# Nanobody substitutions against an SDR family oxidoreductase

The target was an SDR family NAD(P)-dependent oxidoreductase from Enterobacteriaceae.

Target sequence, possibly a single domain: MKLDLTGKVAVVSGSTSGIGQGIAAGLAKAGATVVVVGRKQRGVDDSMAAIATQTPTASLRGVVADLSTEDGVAALIAAVPT

Starting nanobody, numbered sequentially like the target: QVQLQESGGGSVQPGGSLTLSCAASGYTSNIIFMGWFRQAPGKENEGVAAIFSSNGKTTYADSVKGRFTISRDNAKDTVYLRMNSLKPEDTAIYYCASLNRLYNYYDYKQYWGQGTQVTVSS

All structures and outcomes here were computed, and none was confirmed by experiment.

## 1. Mutant I32Y/Y108T

I32 in CDR1 rested on target D45. Y108 in CDR3 hydrogen-bonded to target Q41 and D45, paired backbones with L60, and packed against M48 and L60 through G62. Against the target, I32Y/Y108T made for a worse predicted binder than the starting design, which remained the incumbent. No reliable pose emerged. Threonine probably could not span tyrosine's contacts, though added bulk at binder position 32 may also have hurt.

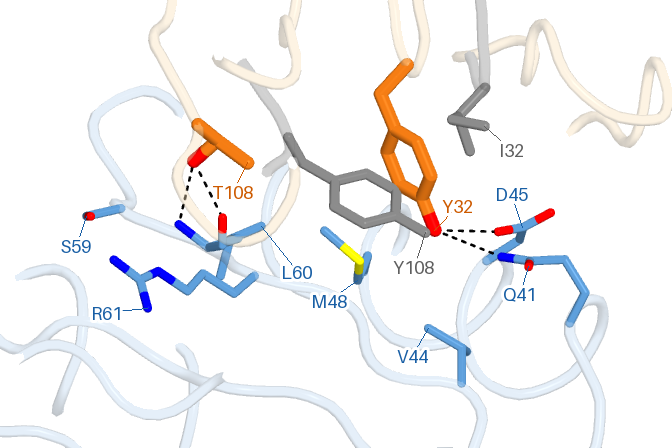
Y108T and I32Y near target Q41, D45, M48 and L60, with old side chains gray, new ones orange and target residues blue. The close-ups each come from a single predicted structure, whose polar contacts are dashed; some don't hold up in repeat predictions, and the text doesn't count them.

## 2. Mutant F52G/D107Q

F52 in CDR2 lay against target A49, and D107 in CDR3 formed a salt bridge with target R61. Predicted affinity stayed about level with the incumbent, which was kept. G52 had no steady partner, and Q107 only grazed target R61. Neither the ring nor the salt bridge appeared essential.

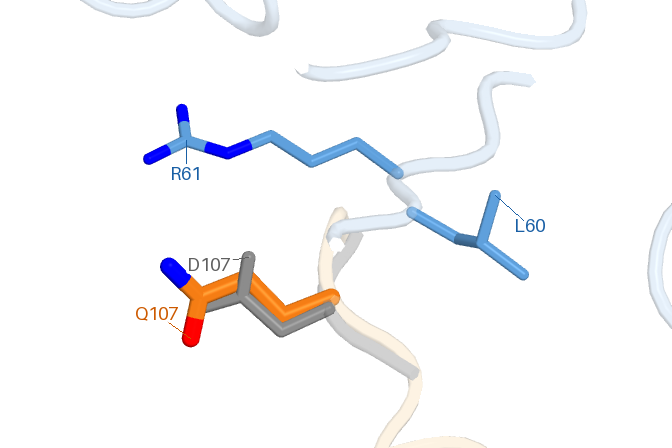
D107Q beside target L60 and R61.

## 3. Mutant F33M/R101H

F33 in CDR1 covered target helix residues A49, A52 and T53. R101 in CDR3 touched target Q41 and made a salt bridge with D45. All told, F33M/R101H was modelled to bind about as well as the incumbent and was not adopted. M33 still reached target A49 and T53, while H101 hydrogen-bonded to target D45, perhaps standing in for the salt bridge.

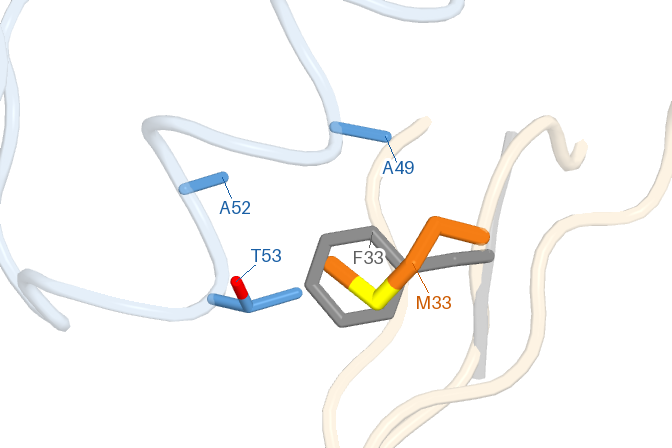
F33M with target A49, A52 and T53.

## 4. Mutant R101P/D107S

Binder R101 and D107 formed the CDR3 salt bridges to target D45 and R61, respectively. The mutant's predicted grip was looser than before. Its placement was uncertain. Since the bridge from D107 had seemed dispensable, proline was the likelier cause: it cannot donate a hydrogen bond and may have distorted the loop.

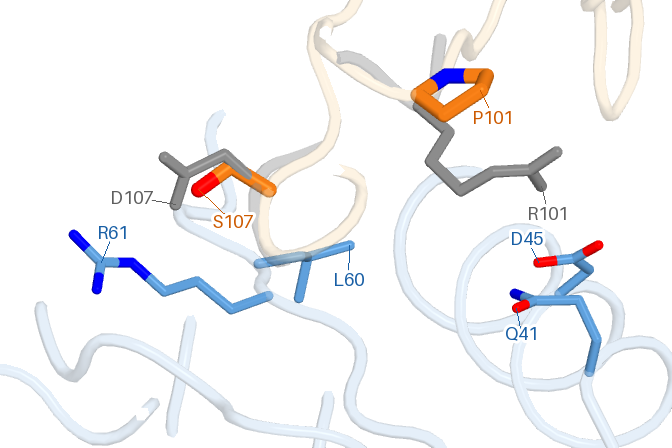
D107S and R101P with target Q41, D45, L60 and R61.

## 5. Mutant F52I/Y108I

Binder F52 touched target A49, while binder Y108 stretched between the target's helix and strand. According to the structural model, F52I/Y108I decreased binding. The complex had no dependable arrangement. Loss of the F52 ring had been tolerated earlier, so suspicion fell on I108, which has neither tyrosine's reach nor its hydroxyl.

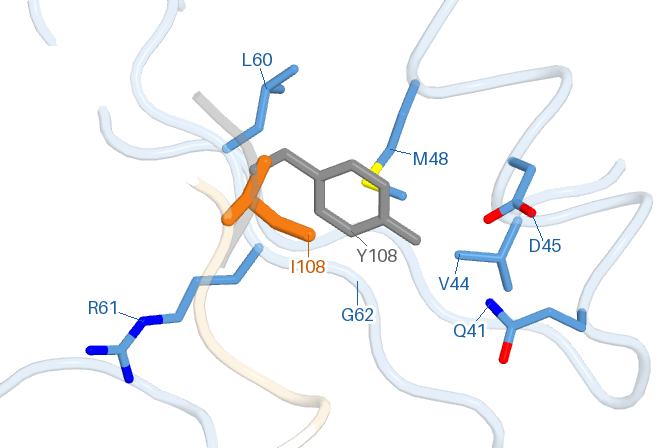
Y108I among target Q41, D45, M48, L60 and R61.

## 6. Mutant D107E

Binder D107 paired its charge with R61 on the target strand. On this prediction, D107E would make binding little different, and the incumbent stood. E107 preserved the salt bridge, although neighboring Y106 lost its packing on target R61. Arginine's flexibility plausibly accommodated the longer acid.

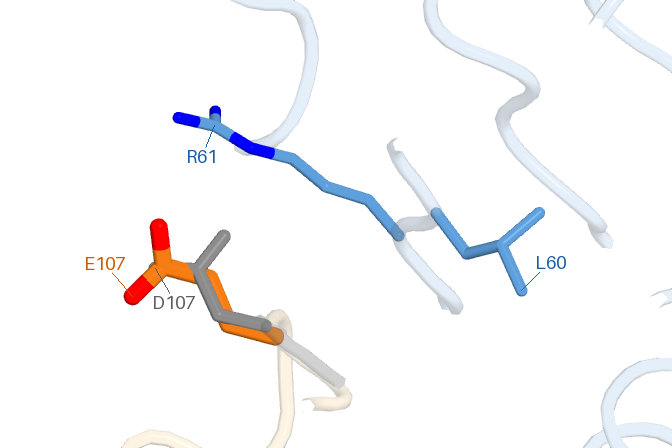
D107E next to target L60 and R61.

## 7. Mutant Q110M

Q110 in CDR3 hydrogen-bonded to the backbone of target A52 and P56 and leaned on that proline. Against the target, Q110M made for a better predicted binder and became the incumbent. M110 packed against target A52. Binder L99 gained target A49 and binder D107 added packing on target R61, while binder F33 and N45 shed contacts. A flexible, nonpolar side chain apparently suited this alanine and proline patch enough to offset the lost hydrogen bonds.

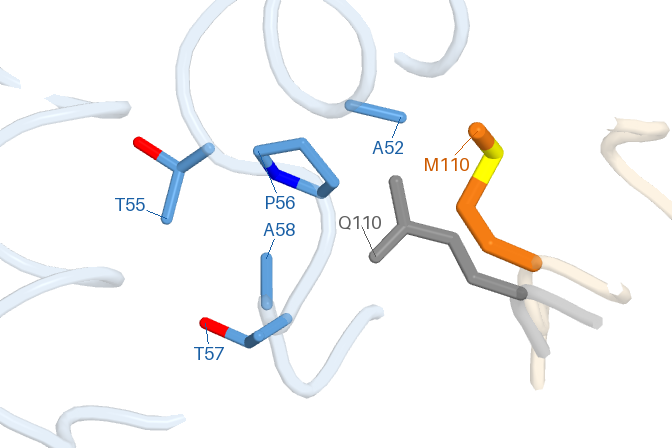
Q110M near target A52, T55 and P56.

## 8. Mutant S54G

S54 in CDR2 only brushed target R42. Computed affinity was essentially retained from the incumbent, and serine stayed. Glycine made no lasting contact, but there had probably been little to lose.

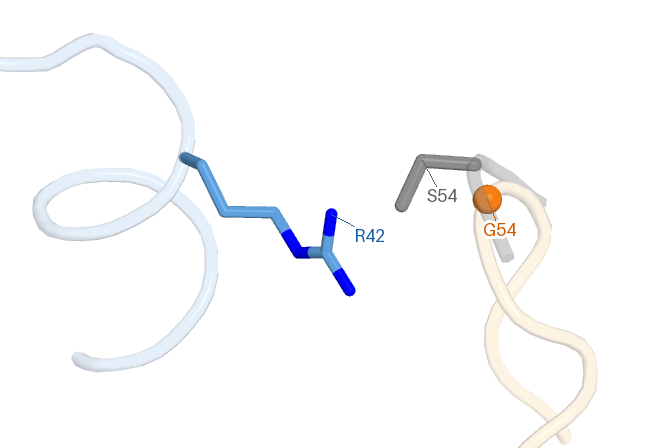
S54G beside target R42.

## 9. Mutant F33W

In the incumbent, F33 packed only on target A49. All told, F33W was predicted to bind more weakly. The model could not place the mutant with confidence. The larger indole ring may have been too bulky for the space against the helix.

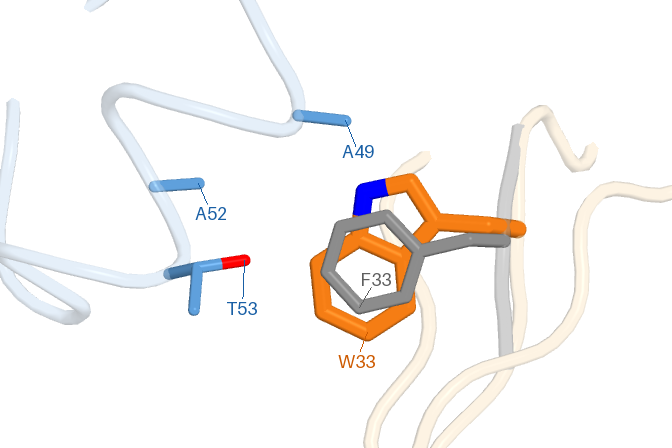
F33W facing target A49, A52 and T53.

## 10. Mutant L99I

L99 in CDR3 sat on a nonpolar patch formed by target M48, A49 and A52. The modelled grip of L99I was looser than the incumbent's. No trustworthy contacts could be read. Isoleucine matches leucine in size but branches nearer the backbone, suggesting that shape mattered here.

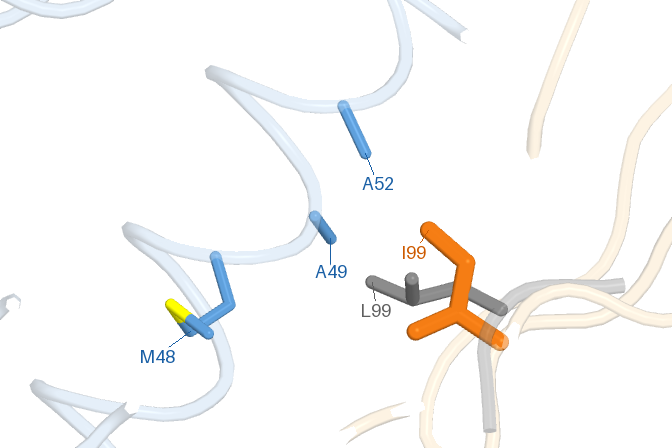
L99I with target M48, A49 and A52.

## 11. Mutant F33V/F52Y

Binder F33 and F52 both rested on target A49. According to the structural model, F33V/F52Y increased binding, and the pair joined Q110M in the incumbent. Both new residues kept target A49, and Y52 also reached target D46. Binder S54 now packed on target R42 and hydrogen-bonded to D46, and binder Y106 gained target V63. The smaller valine and more polar tyrosine may have let CDR2 settle against the charged part of the helix, but their contributions were not separated.

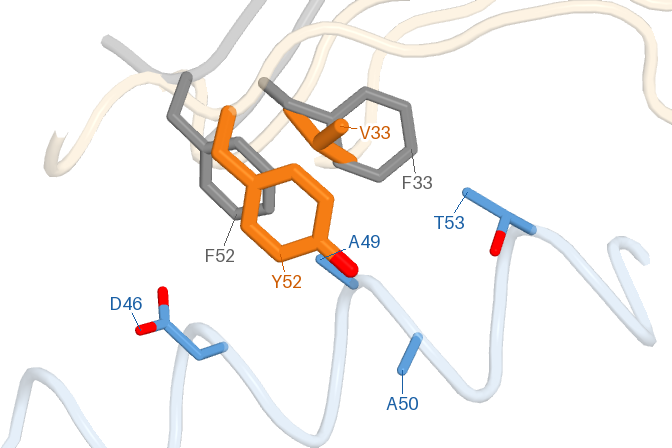
F52Y and F33V along target D46, A49, A50 and T53.

## 12. Mutant R101T/Y108F

Binder R101 and Y108 converged on target Q41 and D45, and Y108 also touched target M48. On this prediction, R101T/Y108F would make binding much weaker. No convincing pose was found. Removing both the positive charge and the tyrosine hydroxyl probably left target D45 without its polar partners.

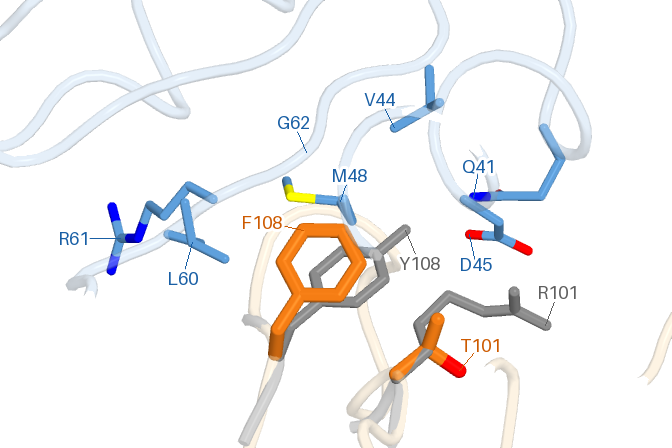
Y108F and R101T laid onto the earlier design's pose, near target Q41, D45 and M48.

## 13. Mutant S54R/R101Y

Binder S54 contacted target R42 and D46, and binder R101 held target Q41 and D45. Predicted affinity was greatly diminished versus the incumbent. The binding geometry was unresolved. The new arginine may have been repelled by target R42, while tyrosine could not supply a salt bridge to target D45.

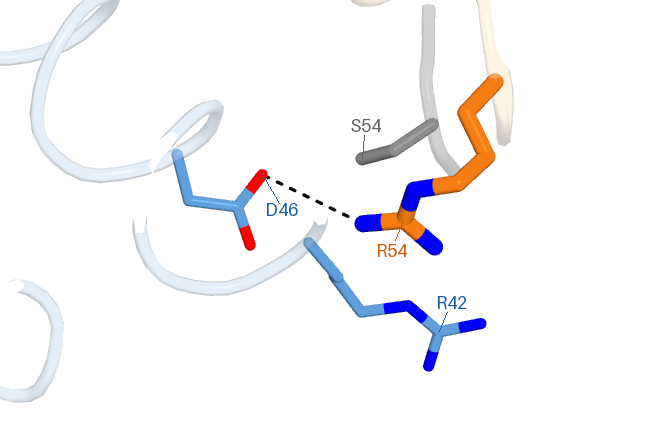
S54R near target R42 and D46.

## 14. Mutant L99I/M110W

Binder L99 lay on target M48 and A52, and binder M110 on target A52 and P56. All told, L99I/M110W was expected to bind more weakly. W110 kept methionine's partners, added target T53 and hydrogen-bonded to the P56 backbone. However, I99 lost target M48, and in the framework F37 lost target T53 and E44 its salt bridge to target K29. L99I had already hurt alone, so tryptophan's own effect remained unclear.

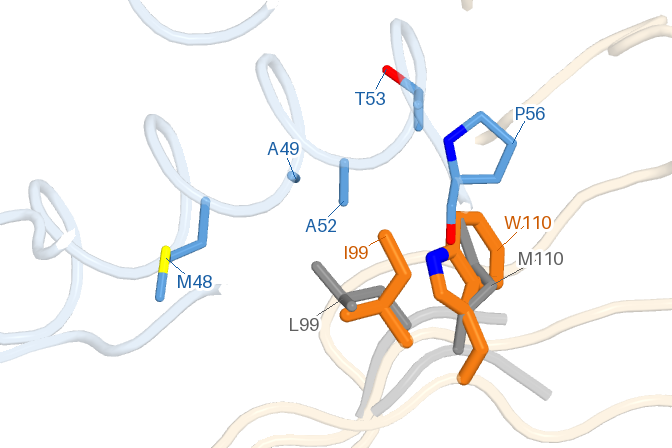
M110W and L99I with target M48, A52, T53 and P56.

## 15. Mutant Y52L/L99I

Binder Y52 covered target D46 and A49, while binder L99 met target M48 and A52. Against the target, Y52L/L99I made for a far worse predicted binder. The mutant could not be positioned reliably. Losing tyrosine's contact with the helix may have compounded the cost of isoleucine.

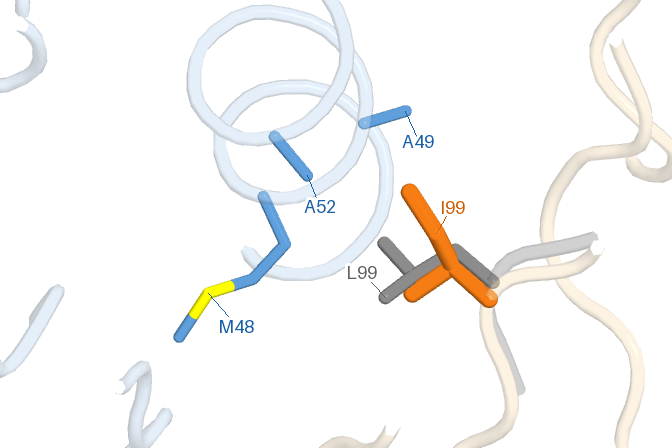
L99I alongside target M48, A49 and A52.

## 16. Mutant I32V/Y105S

I32 in CDR1 packed against target D45, and Y105 in CDR3 scarcely reached target G62. The mutant's computed grip was far tighter than before, and it became the incumbent. V32 stayed on target D45, and S105 had no stable contact. Binder Y106 gained target A78, and binder Y108 regained target R61. Trimming side chains may have helped CDR3 seat, but these modest changes did not fully explain so large a gain, and neither substitution was tested alone.

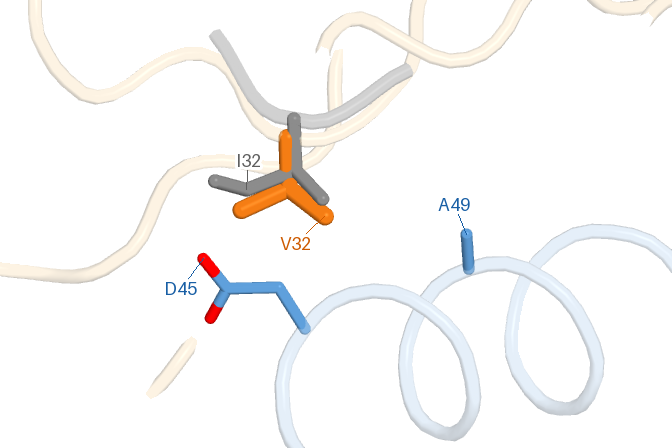
I32V beside target D45 and A49.

## The best design and what the target favors

The best design carried I32V/F33V/F52Y/Y105S/Q110M. It had a confidently modelled interface and was predicted to bind far better than the start.

Final sequence: QVQLQESGGGSVQPGGSLTLSCAASGYTSNIVVMGWFRQAPGKENEGVAAIYSSNGKTTYADSVKGRFTISRDNAKDTVYLRMNSLKPEDTAIYYCASLNRLYNSYDYKMYWGQGTQVTVSS

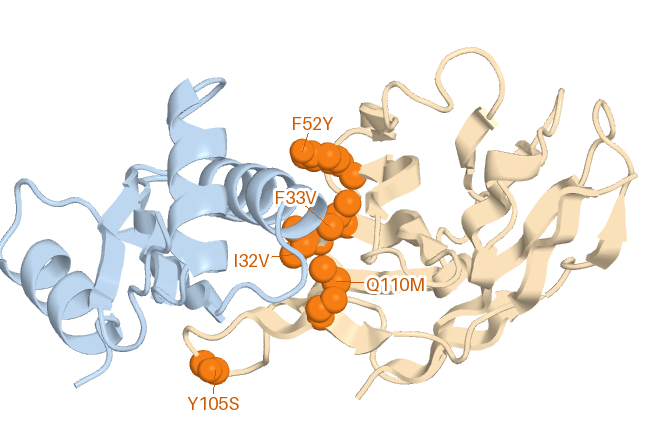
The whole final complex, with the target pale blue, the binder pale orange and side chains that differ from the start as orange spheres.

The predictions favored polar partners for target Q41 and D45: tyrosine at binder position 108 and arginine at 101, where histidine was also tolerated in one pair. Both positions were only changed alongside others, so these preferences were inferred. Binder Y106 and Y108 also paired their backbones with the target strand, while position 107 accepted glutamate or, in a pair, glutamine.

Along the nonpolar stretch from target M48 to P56, the models preferred leucine at binder position 99 and methionine at 110, supported by framework F37 and W112. Binder V33 with Y52 suited the surface around target D46 and A49, with binder S54 adding a hydrogen bond. Smaller residues at binder positions 32 and 105 were favored together.

The predictions argued most directly against tryptophan at binder position 33 and isoleucine at 99, and more broadly against combinations that replaced Y108 or put proline, threonine or tyrosine at 101.